The helical face of the bacterial transcriptional regulator AlgQ poses a mixed chemical problem: exposed aromatic and aliphatic side chains lie among carboxylates and amides. A binder has to cover the nonpolar surface while compensating the polar groups it takes away from water. Here the binder is a nanobody. Nothing is measured experimentally; all structures and outcomes are computational predictions.

Target sequence: MHTLLIDDQVHSKALPDLITKLLTARQHSLILFQKLAALQQPSAPAAPVPHLLQRFRQTLVDYMALGLFEVFQALEDQPTDSPYRRARDLAQRGYARIARTTQAALAFHDRYDGDLSKVELAELSADLSQLGEQLAERIELEDRIVAAVRKSCDAIAA

Starting nanobody: QVQLQESGGGLVQPGGSLRLSCSASGSLSDFYLVGWYRQALGKQRELVANIYRGGRIFYIDSVKGRFTISRDNAKNMVYLQMNSLKPEDTAVYFCNALKKRGGGSSSISQYWGQGTQVTVSS

A model of the two together, with the target as the first chain:
């Protein structure tokens, strides 16, 4: 196993491994999103919004990059007779949604790329609500793709 | 920093053609993904077409067969040839470029042009 790690890691990343990385990055981003959203409640505890927002911005972009540059490229690279062709077809049909939700996340990141100590909470609350709708649409598509990958894996093992 | 500038927009009748150009002040070969977005009045900005560094292309369904994206890395230009234009293609068209940051960072650098107006009306 370990004798091939360097060359195998350079030449191939199995699609299930990339899916695991995507879901991990997604979970990190959603945890921070939920913490920020909770601060918009009247009973929210005091918290360092600039620090939390900066961490969220970084994890959000990492999550988007992993999807755009690695996962969806790996799906598009699947050959016509791949056992993962259904997942590829789902991603291809949903590409406009991936692009739109990526753009929305990057726009949020860019809007808050200044002095975070001056952030207005009402504007942040509205921006988080709009971003949350975009993330939900992306996650719905991602979950369908993940399900298709897992179904293909089950069929191969059977 | 990289600057993107669109040109080639204008007024055209339905069924007409326009060619949009996007020039980059830096090297386009450094960008993983370059593309075109459009925004109609009162609407959200939407993807039109993307072209990856490796040449892979995506179009939204409403423009397939009518629009062609291409890139010329030697001239640092991205083009959108728009044929068989329809009134629903009326929008401001924006060039967009994405670069994955290196050096252990997973951040994306995003660049936008200022936009060029395309109006399709009879």
């Amino acid at each position: 196993m370990h004798t091939l790690l360097i060359d195998d890691q350079v030449h191939s990343k199995a699609l299930p491994d990339l899916i695991t990385k995507l879901l991990t990055a997604r979970q990190h981003s959603l945890i921070l999103f939920q913490k920020l959203a909770a601060l918009q409640q009247p009973s929210a505890p005091a918290a360092p919004v600039p620090h939390l927002l900066q961490r969220f911005r970084q994890t959000l972009v990492d999550y988007m990059a992993l999807g755009l540059f690695e996962v969806f490229q790996a799906l598009e690279d699947q050959p016509t007779d791949s056992p993962y062709r259904r997942a590829r077809d789902l991603a291809q049909r949903g590409y406009a949604r991936i692009a739109r939700t990526t753009q929305a996340a990057l726009a949020f990141h860019d809007r808050y790329d200044g002095d975070l100590s001056k952030v207005e909470l009402a504007e942040l609350s509205a921006d988080l609500s709009q971003l949350g709708e975009q993330l939900a649409e992306r996650i719905e598509l991602e979950d369908r793709i993940v399900a298709a990958v897992r179904k293909s894996c089950d069929a191969i093992a059977a | 920093q990289v600057q993107l500038q669109e040109s080639g927009g204008g007024l055209v009748q339905p069924g007409g053609s326009l060619r949009l150009s996007c020039s980059a002040s830096g090297s386009l070969s450094d960008f993983y993904l370059v593309g075109w977005y459009r925004q109609a009045l009162g609407k959200q900005r939407e993807l039109v077409a993307n072209i990856y560094r490796g040449g892979r292309i995506f179009y939204i369904d409403s423009v397939k067969g009518r629009f062609t994206i291409s890139r010329d890395n030697a001239k640092n230009m991205v083009y959108l040839q728009m044929n068989s234009l329809k009134p629903e293609d009326t929008a401001v068209y924006f060039c967009n470029a994405l670069k994955k940051r290196g050096g252990g960072s997973s951040s994306i650098s995003q660049y936008w042009g200022q936009g060029t107006q395309v109006t399709v009306s009879s």

Numbering runs sequentially along each chain, not by an antibody scheme. Each candidate is compared with the baseline, the best design so far.

## Candidate 1

The mutation is tyrosine 52 to leucine in CDR2, where the tyrosine rests against target Tyr95 and hydrogen-bonds to it. The candidate is far inferior by the score. Leu52 still touches Tyr95, but the hydrogen bond goes, binder Leu47 and Asn50 lose their contacts with that residue, and binder Arg56 loses its salt bridge to target Asp77. The aromatic ring may help organize its neighbors.

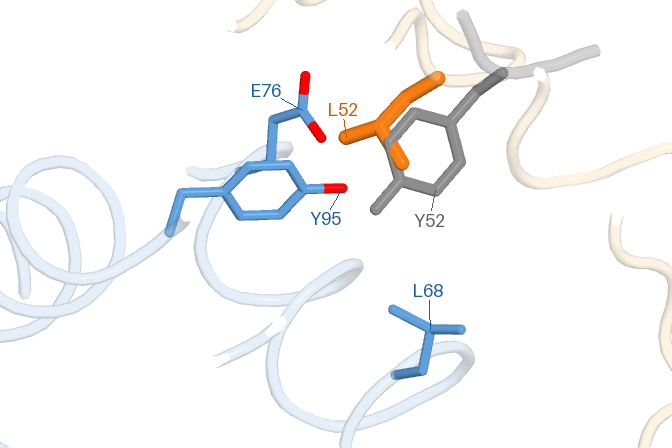
Tyrosine 52 (old, gray) to leucine (new, orange), with target Leu68, Glu76 and Tyr95 in blue. These views use one predicted model apiece and draw its polar contacts as dashes; the text follows the consensus of the predictions, so the two can differ.

## Candidate 2

Glycine 103 to serine alters a CDR3 position with no lasting target contact. The score is essentially unchanged, and the baseline stays. Serine finds no partner either, probably because this part of the loop lies outside the interface.

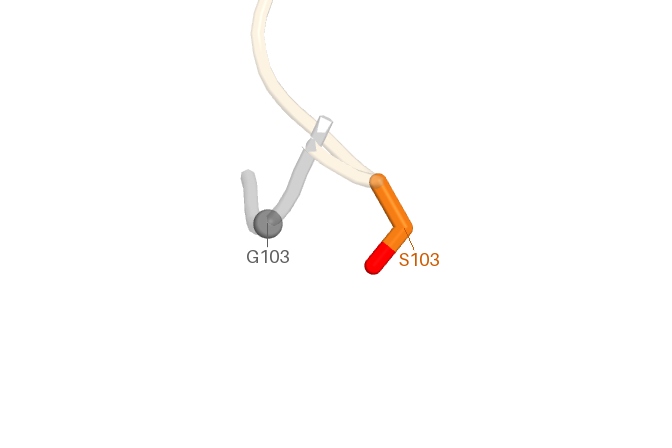
Glycine 103 to serine, with no target residue near enough to draw.

## Candidate 3

Isoleucine 108 to phenylalanine changes a CDR3 residue nestled among target Val61, Ala65, Phe69 and Leu106. By the score it is far inferior, and no reliable binding mode is predicted. This hydrophobic patch likely accommodates a branched aliphatic group but lacks room for a rigid ring.

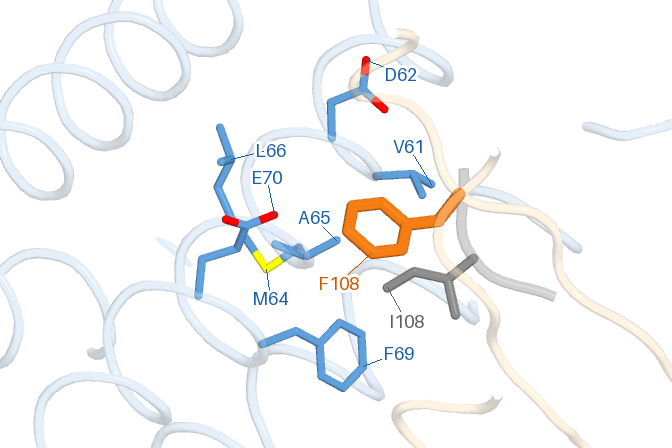
Isoleucine 108 to phenylalanine, near target Val61, Ala65 and Phe69.

## Candidate 4

Next is arginine 56 to isoleucine in CDR2. The arginine forms salt bridges with target Glu76 and Asp77. The result is greatly inferior by the score, with no dependable placement of the nanobody. A short hydrocarbon presumably cannot replace a long cation beside two carboxylates.

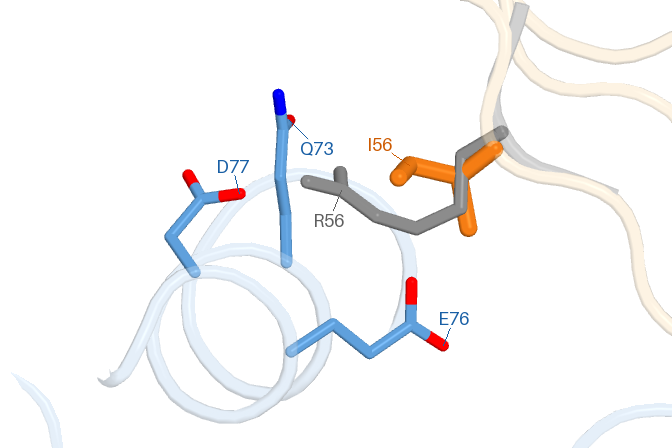
Arginine 56 to isoleucine, overlaid on the baseline pose, with target Gln73, Glu76 and Asp77.

## Candidate 5

Glutamine 110 to tyrosine replaces a CDR3 amide that lies against target Leu106 and hydrogen-bonds to target Asp110. This candidate is far inferior by the score. The modelled complex is too uncertain to read contacts from, but the ring may be too bulky here.

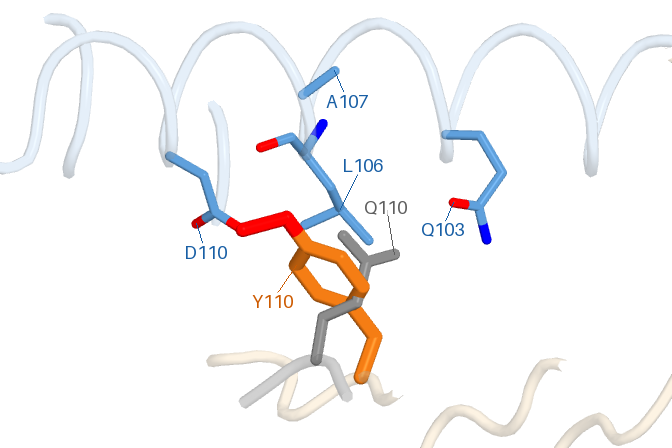
Glutamine 110 to tyrosine, beside target Gln103, Leu106 and Asp110.

## Candidate 6

Arginine 56 to tyrosine puts a phenol in place of the cation paired with target Glu76 and Asp77. It is inferior by the score, by a wide margin, and yields no trustworthy pose. Tyrosine can donate a hydrogen bond, but that apparently does not substitute for arginine's charge and reach.

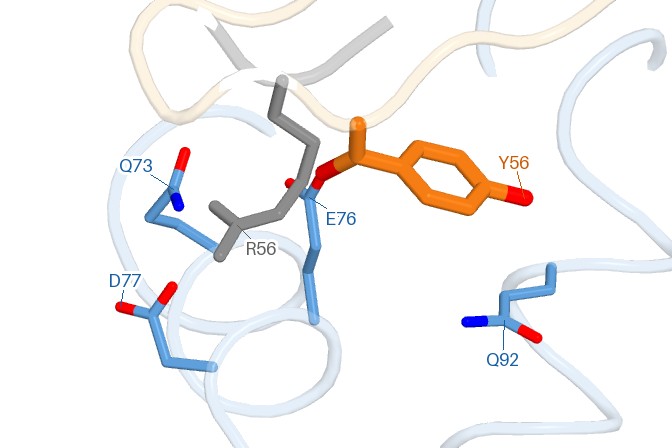
Arginine 56 to tyrosine, with target Gln73, Glu76, Asp77 and Gln92.

## Candidate 7

Glutamine 110 to lysine places a positive charge where the amide meets target Leu106 and Asp110. By the score, the candidate is far inferior, and its docking is uncertain. A nearby carboxylate does not guarantee a useful salt bridge; lysine may be too long, or too costly to desolvate.

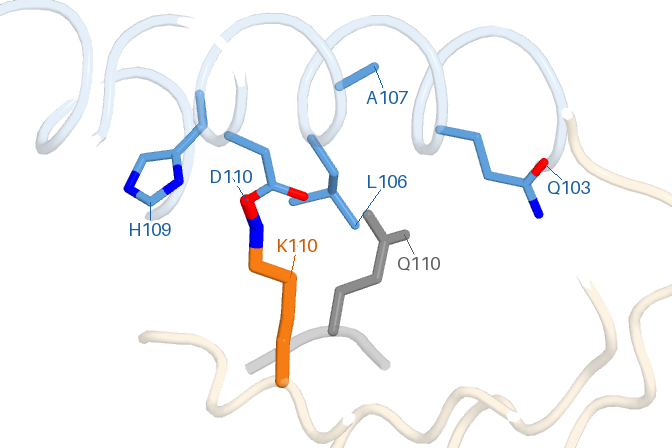
Glutamine 110 to lysine, near target Gln103, Leu106 and Asp110.

## Candidate 8

In CDR1, tyrosine 32 to threonine shrinks a side chain that leans on target Phe69. The candidate is superior by the score and becomes the baseline. Thr32 still touches Phe69, while binder Arg56 loses its salt bridge to target Glu76 and binder Ser106 its packing against target Asp62. These contacts do not explain the gain.

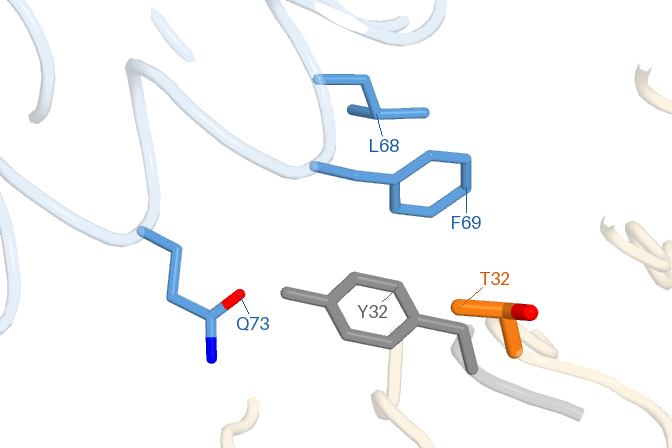
Tyrosine 32 to threonine, with target Leu68, Phe69 and Gln73.

## Candidate 9

Phenylalanine 58 to methionine exchanges a CDR2 ring lying against target Tyr95 for a flexible thioether. The two are comparable by the score, so Phe58 stays. Met58 keeps Tyr95 and also reaches target Glu76 and Gln92. The wider contact may be offset by the cost of ordering a flexible chain.

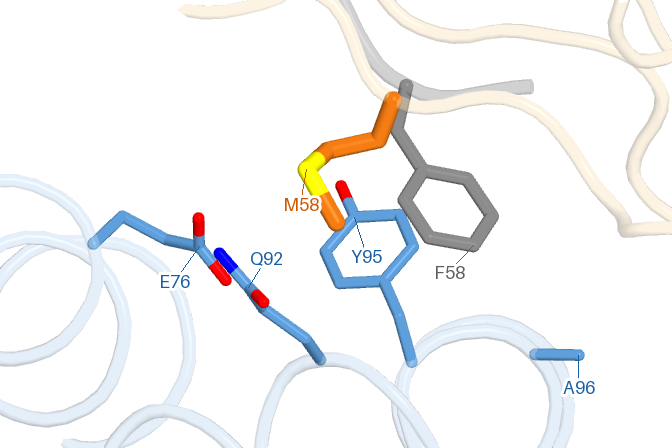
Phenylalanine 58 to methionine, among target Glu76, Gln92 and Tyr95.

## Candidate 10

Serine 107 to tyrosine enlarges a CDR3 residue that only grazes target Val61 and Asp62. It proves far inferior by the score, and no convincing complex emerges. The ring may crowd the helix or displace neighboring binder Ile108; light contact need not mean spare room.

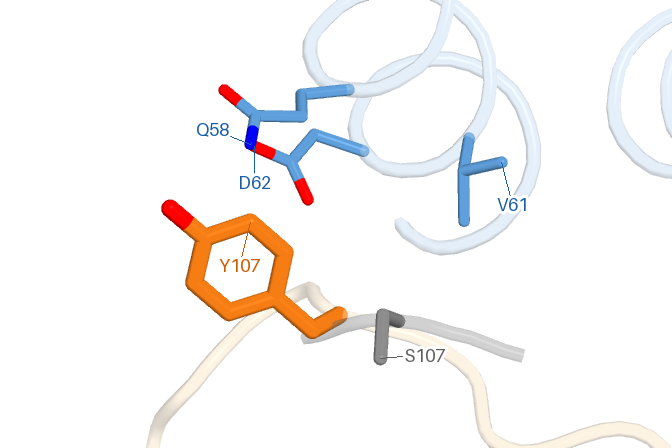
Serine 107 to tyrosine, near target Gln58, Val61 and Asp62.

## Candidate 11

The mutation is lysine 100 to histidine in CDR3. In the current baseline, the lysine only brushes target Glu70. Histidine is superior by the score and is carried forward. It sits against target Ala65 and Phe69. Elsewhere, binder Tyr52 gains a hydrogen bond to the target Leu68 backbone, binder Arg56 gains one to target Gln73, and binder Phe58 meets target Glu76. A compact, mostly neutral side chain probably suits this nonpolar surface better than a long cation.

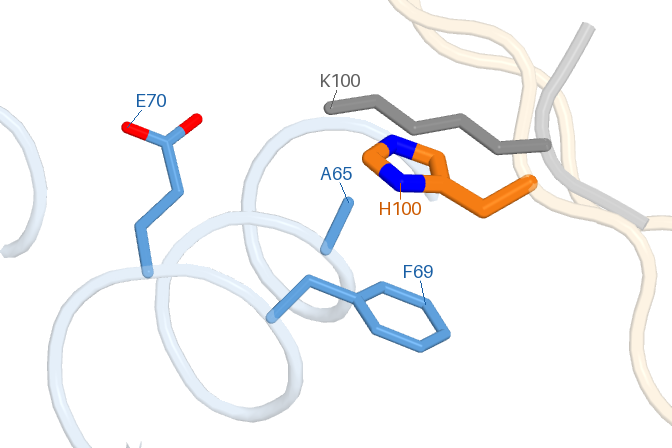
Lysine 100 to histidine, with target Ala65, Phe69 and Glu70.

## Candidate 12

Histidine 100 to arginine puts a full positive charge where the ring covers target Ala65 and Phe69. The candidate is inferior by the score. Arg100 keeps Phe69 and forms a salt bridge with target Glu70, but leaves Ala65. Hydrogen bonds from binder Arg56 to target Gln73 and from binder Ser106 to target Asp62 also disappear. The ion pair seems not to repay the looser fit.

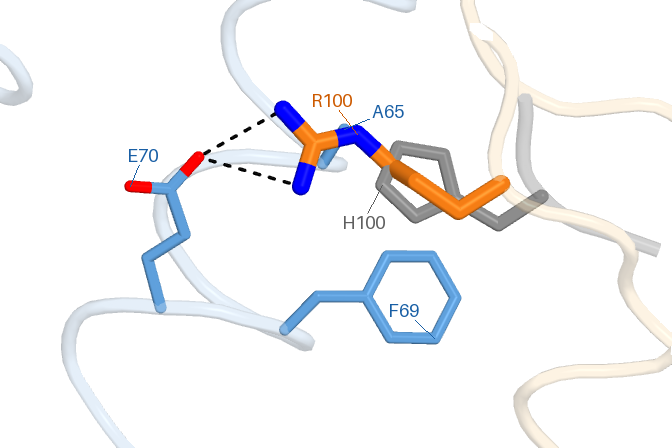
Histidine 100 to arginine, beside target Ala65, Phe69 and Glu70.

## Candidate 13

Arginine 56 to glutamate reverses the charge of a residue that hydrogen-bonds to target Gln73 and, in this comparison, pairs with both Glu76 and Asp77. By the score it is far inferior, with no credible pose. Repulsion is plausible, though the failure of two neutral replacements suggests that losing arginine is damaging enough.

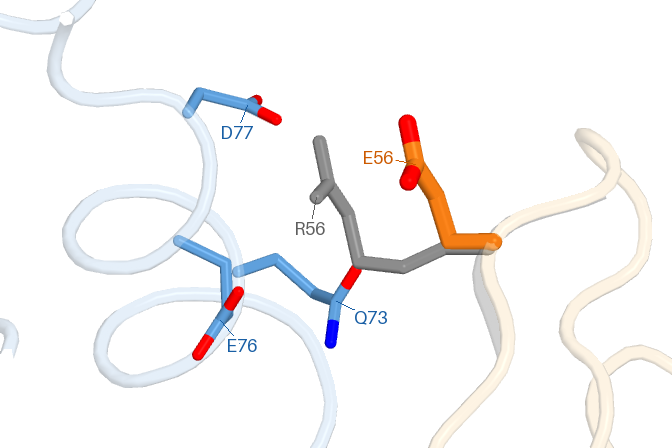
Arginine 56 to glutamate, overlaid on the baseline pose, with target Gln73, Glu76 and Asp77.

## Candidate 14

Phenylalanine 58 to tyrosine adds a hydroxyl to a ring now touching target Glu76 and Tyr95. The candidate is about level by the score and is not kept. Tyr58 retains both contacts and hydrogen-bonds to Glu76, perhaps merely replacing a bond that water would supply.

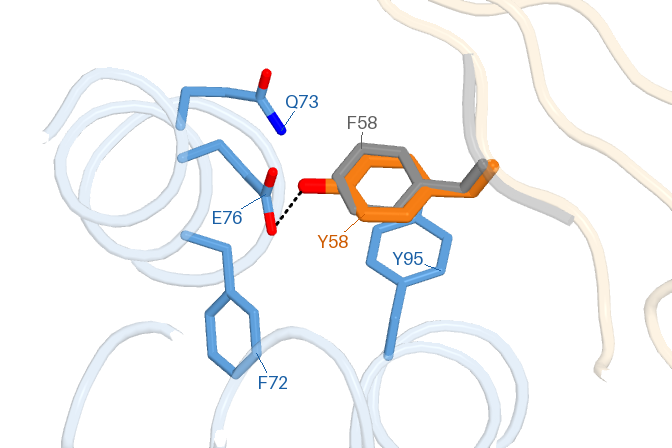
Phenylalanine 58 to tyrosine, near target Phe72, Glu76 and Tyr95.

## Candidate 15

Glutamine 110 to asparagine removes one methylene from a side chain that now hydrogen-bonds to target Gln103 and touches target Leu106. Superior by the score, this becomes the baseline. Asn110 preserves both interactions, and binder Asn96 gains a hydrogen bond to Gln103, although binder Phe58 leaves target Glu76. Given the tyrosine and lysine results, a small neutral amide appears to fit best, possibly letting CDR3 settle closer.

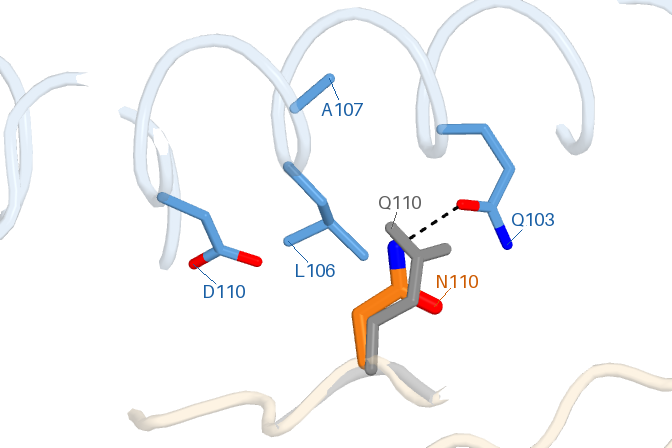
Glutamine 110 to asparagine, with target Gln103, Leu106 and Asp110.

## Candidate 16

Tyrosine 52 to phenylalanine deletes a hydroxyl. The tyrosine hydrogen-bonds to target Gln73, Tyr95 and the Leu68 backbone, and lies against Phe69, Gln73 and Tyr95. The score hardly moves, and Tyr52 stays. Phe52 touches all four residues without those hydrogen bonds, while binder Arg56 shifts its bonding from target Gln73 to Glu76. Set beside the earlier leucine result, this suggests the ring matters more than the hydroxyl.

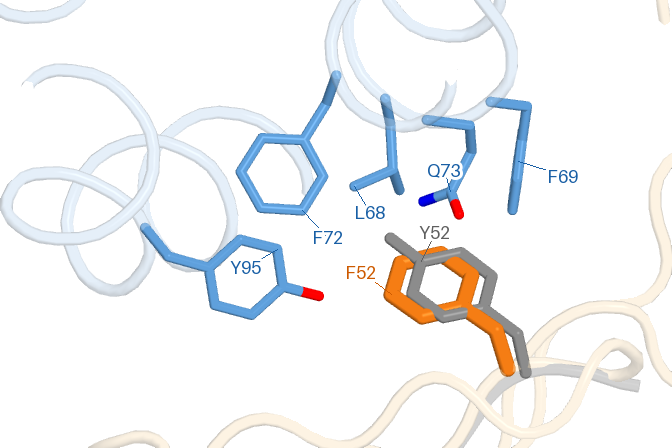
Tyrosine 52 to phenylalanine, among target Leu68, Phe69, Gln73 and Tyr95.

## Candidate 17

Histidine 100 to leucine swaps the ring against target Ala65 and Phe69 for an aliphatic group. The result is roughly equivalent by the score, so His100 remains. Leu100 touches only Phe69, and binder Ser105 picks up target Gln58. The position seems to need moderate size and little charge more than histidine specifically.

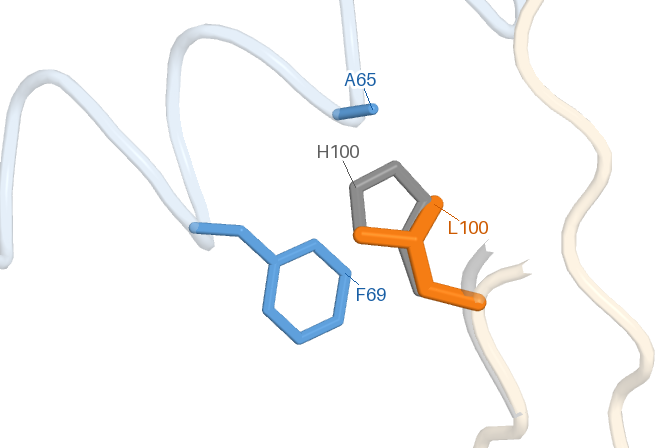
Histidine 100 to leucine, beside target Ala65 and Phe69.

## Candidate 18

Serine 109 to aspartate adds a negative charge at a CDR3 position without a persistent target partner. By the score it is on a par with the baseline, which stands. Asp109 also makes no stable contact and probably faces solvent. Binder Arg56 regains its salt bridge to target Glu76, without evident benefit.

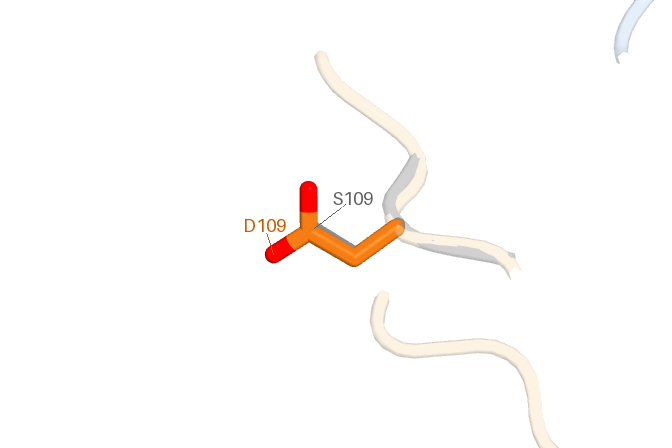
Serine 109 to aspartate, with no target residue close enough to show.

## The resulting design

The best design overall is candidate 15: QVQLQESGGGLVQPGGSLRLSCSASGSLSDFTLVGWYRQALGKQRELVANIYRGGRIFYIDSVKGRFTISRDNAKNMVYLQMNSLKPEDTAVYFCNALKHRGGGSSSISNYWGQGTQVTVSS

It carries tyrosine 32 to threonine, lysine 100 to histidine and glutamine 110 to asparagine. It is far superior to the starting nanobody by the score, and its interface is predicted with confidence.

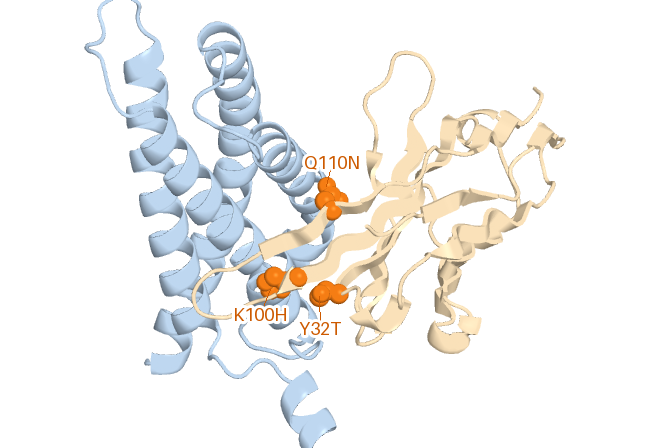
The whole final complex, with AlgQ pale blue, the nanobody pale orange and the mutated side chains Thr32, His100 and Asn110 as orange spheres.

The predictions favor a binder that surrounds target Phe69 with modestly sized side chains: Thr32, Leu33, Leu98, Ile108, and histidine or leucine at 100. In CDR2 they favor an aromatic ring at 52 against target Tyr95, and arginine at 56 facing target Glu76 and Asp77. Binder position 58 is more permissive, accepting phenylalanine, tyrosine or methionine. Near target Gln103 and Leu106, the preferred residue at binder position 110 is asparagine, a short neutral amide. The binder's framework residues Tyr37, Leu47 and Trp112 add further packing, though their importance is untested.

The predictions disfavor large rings at binder positions 107, 108 and 110, long cations at 100 and 110, leucine at 52, and every tested replacement of Arg56. Mutations at the noncontacting binder positions 103 and 109 make little difference. On this surface, an added salt bridge or hydrogen bond is not enough to improve predicted binding; the gains come with shorter side chains that keep the packing in place.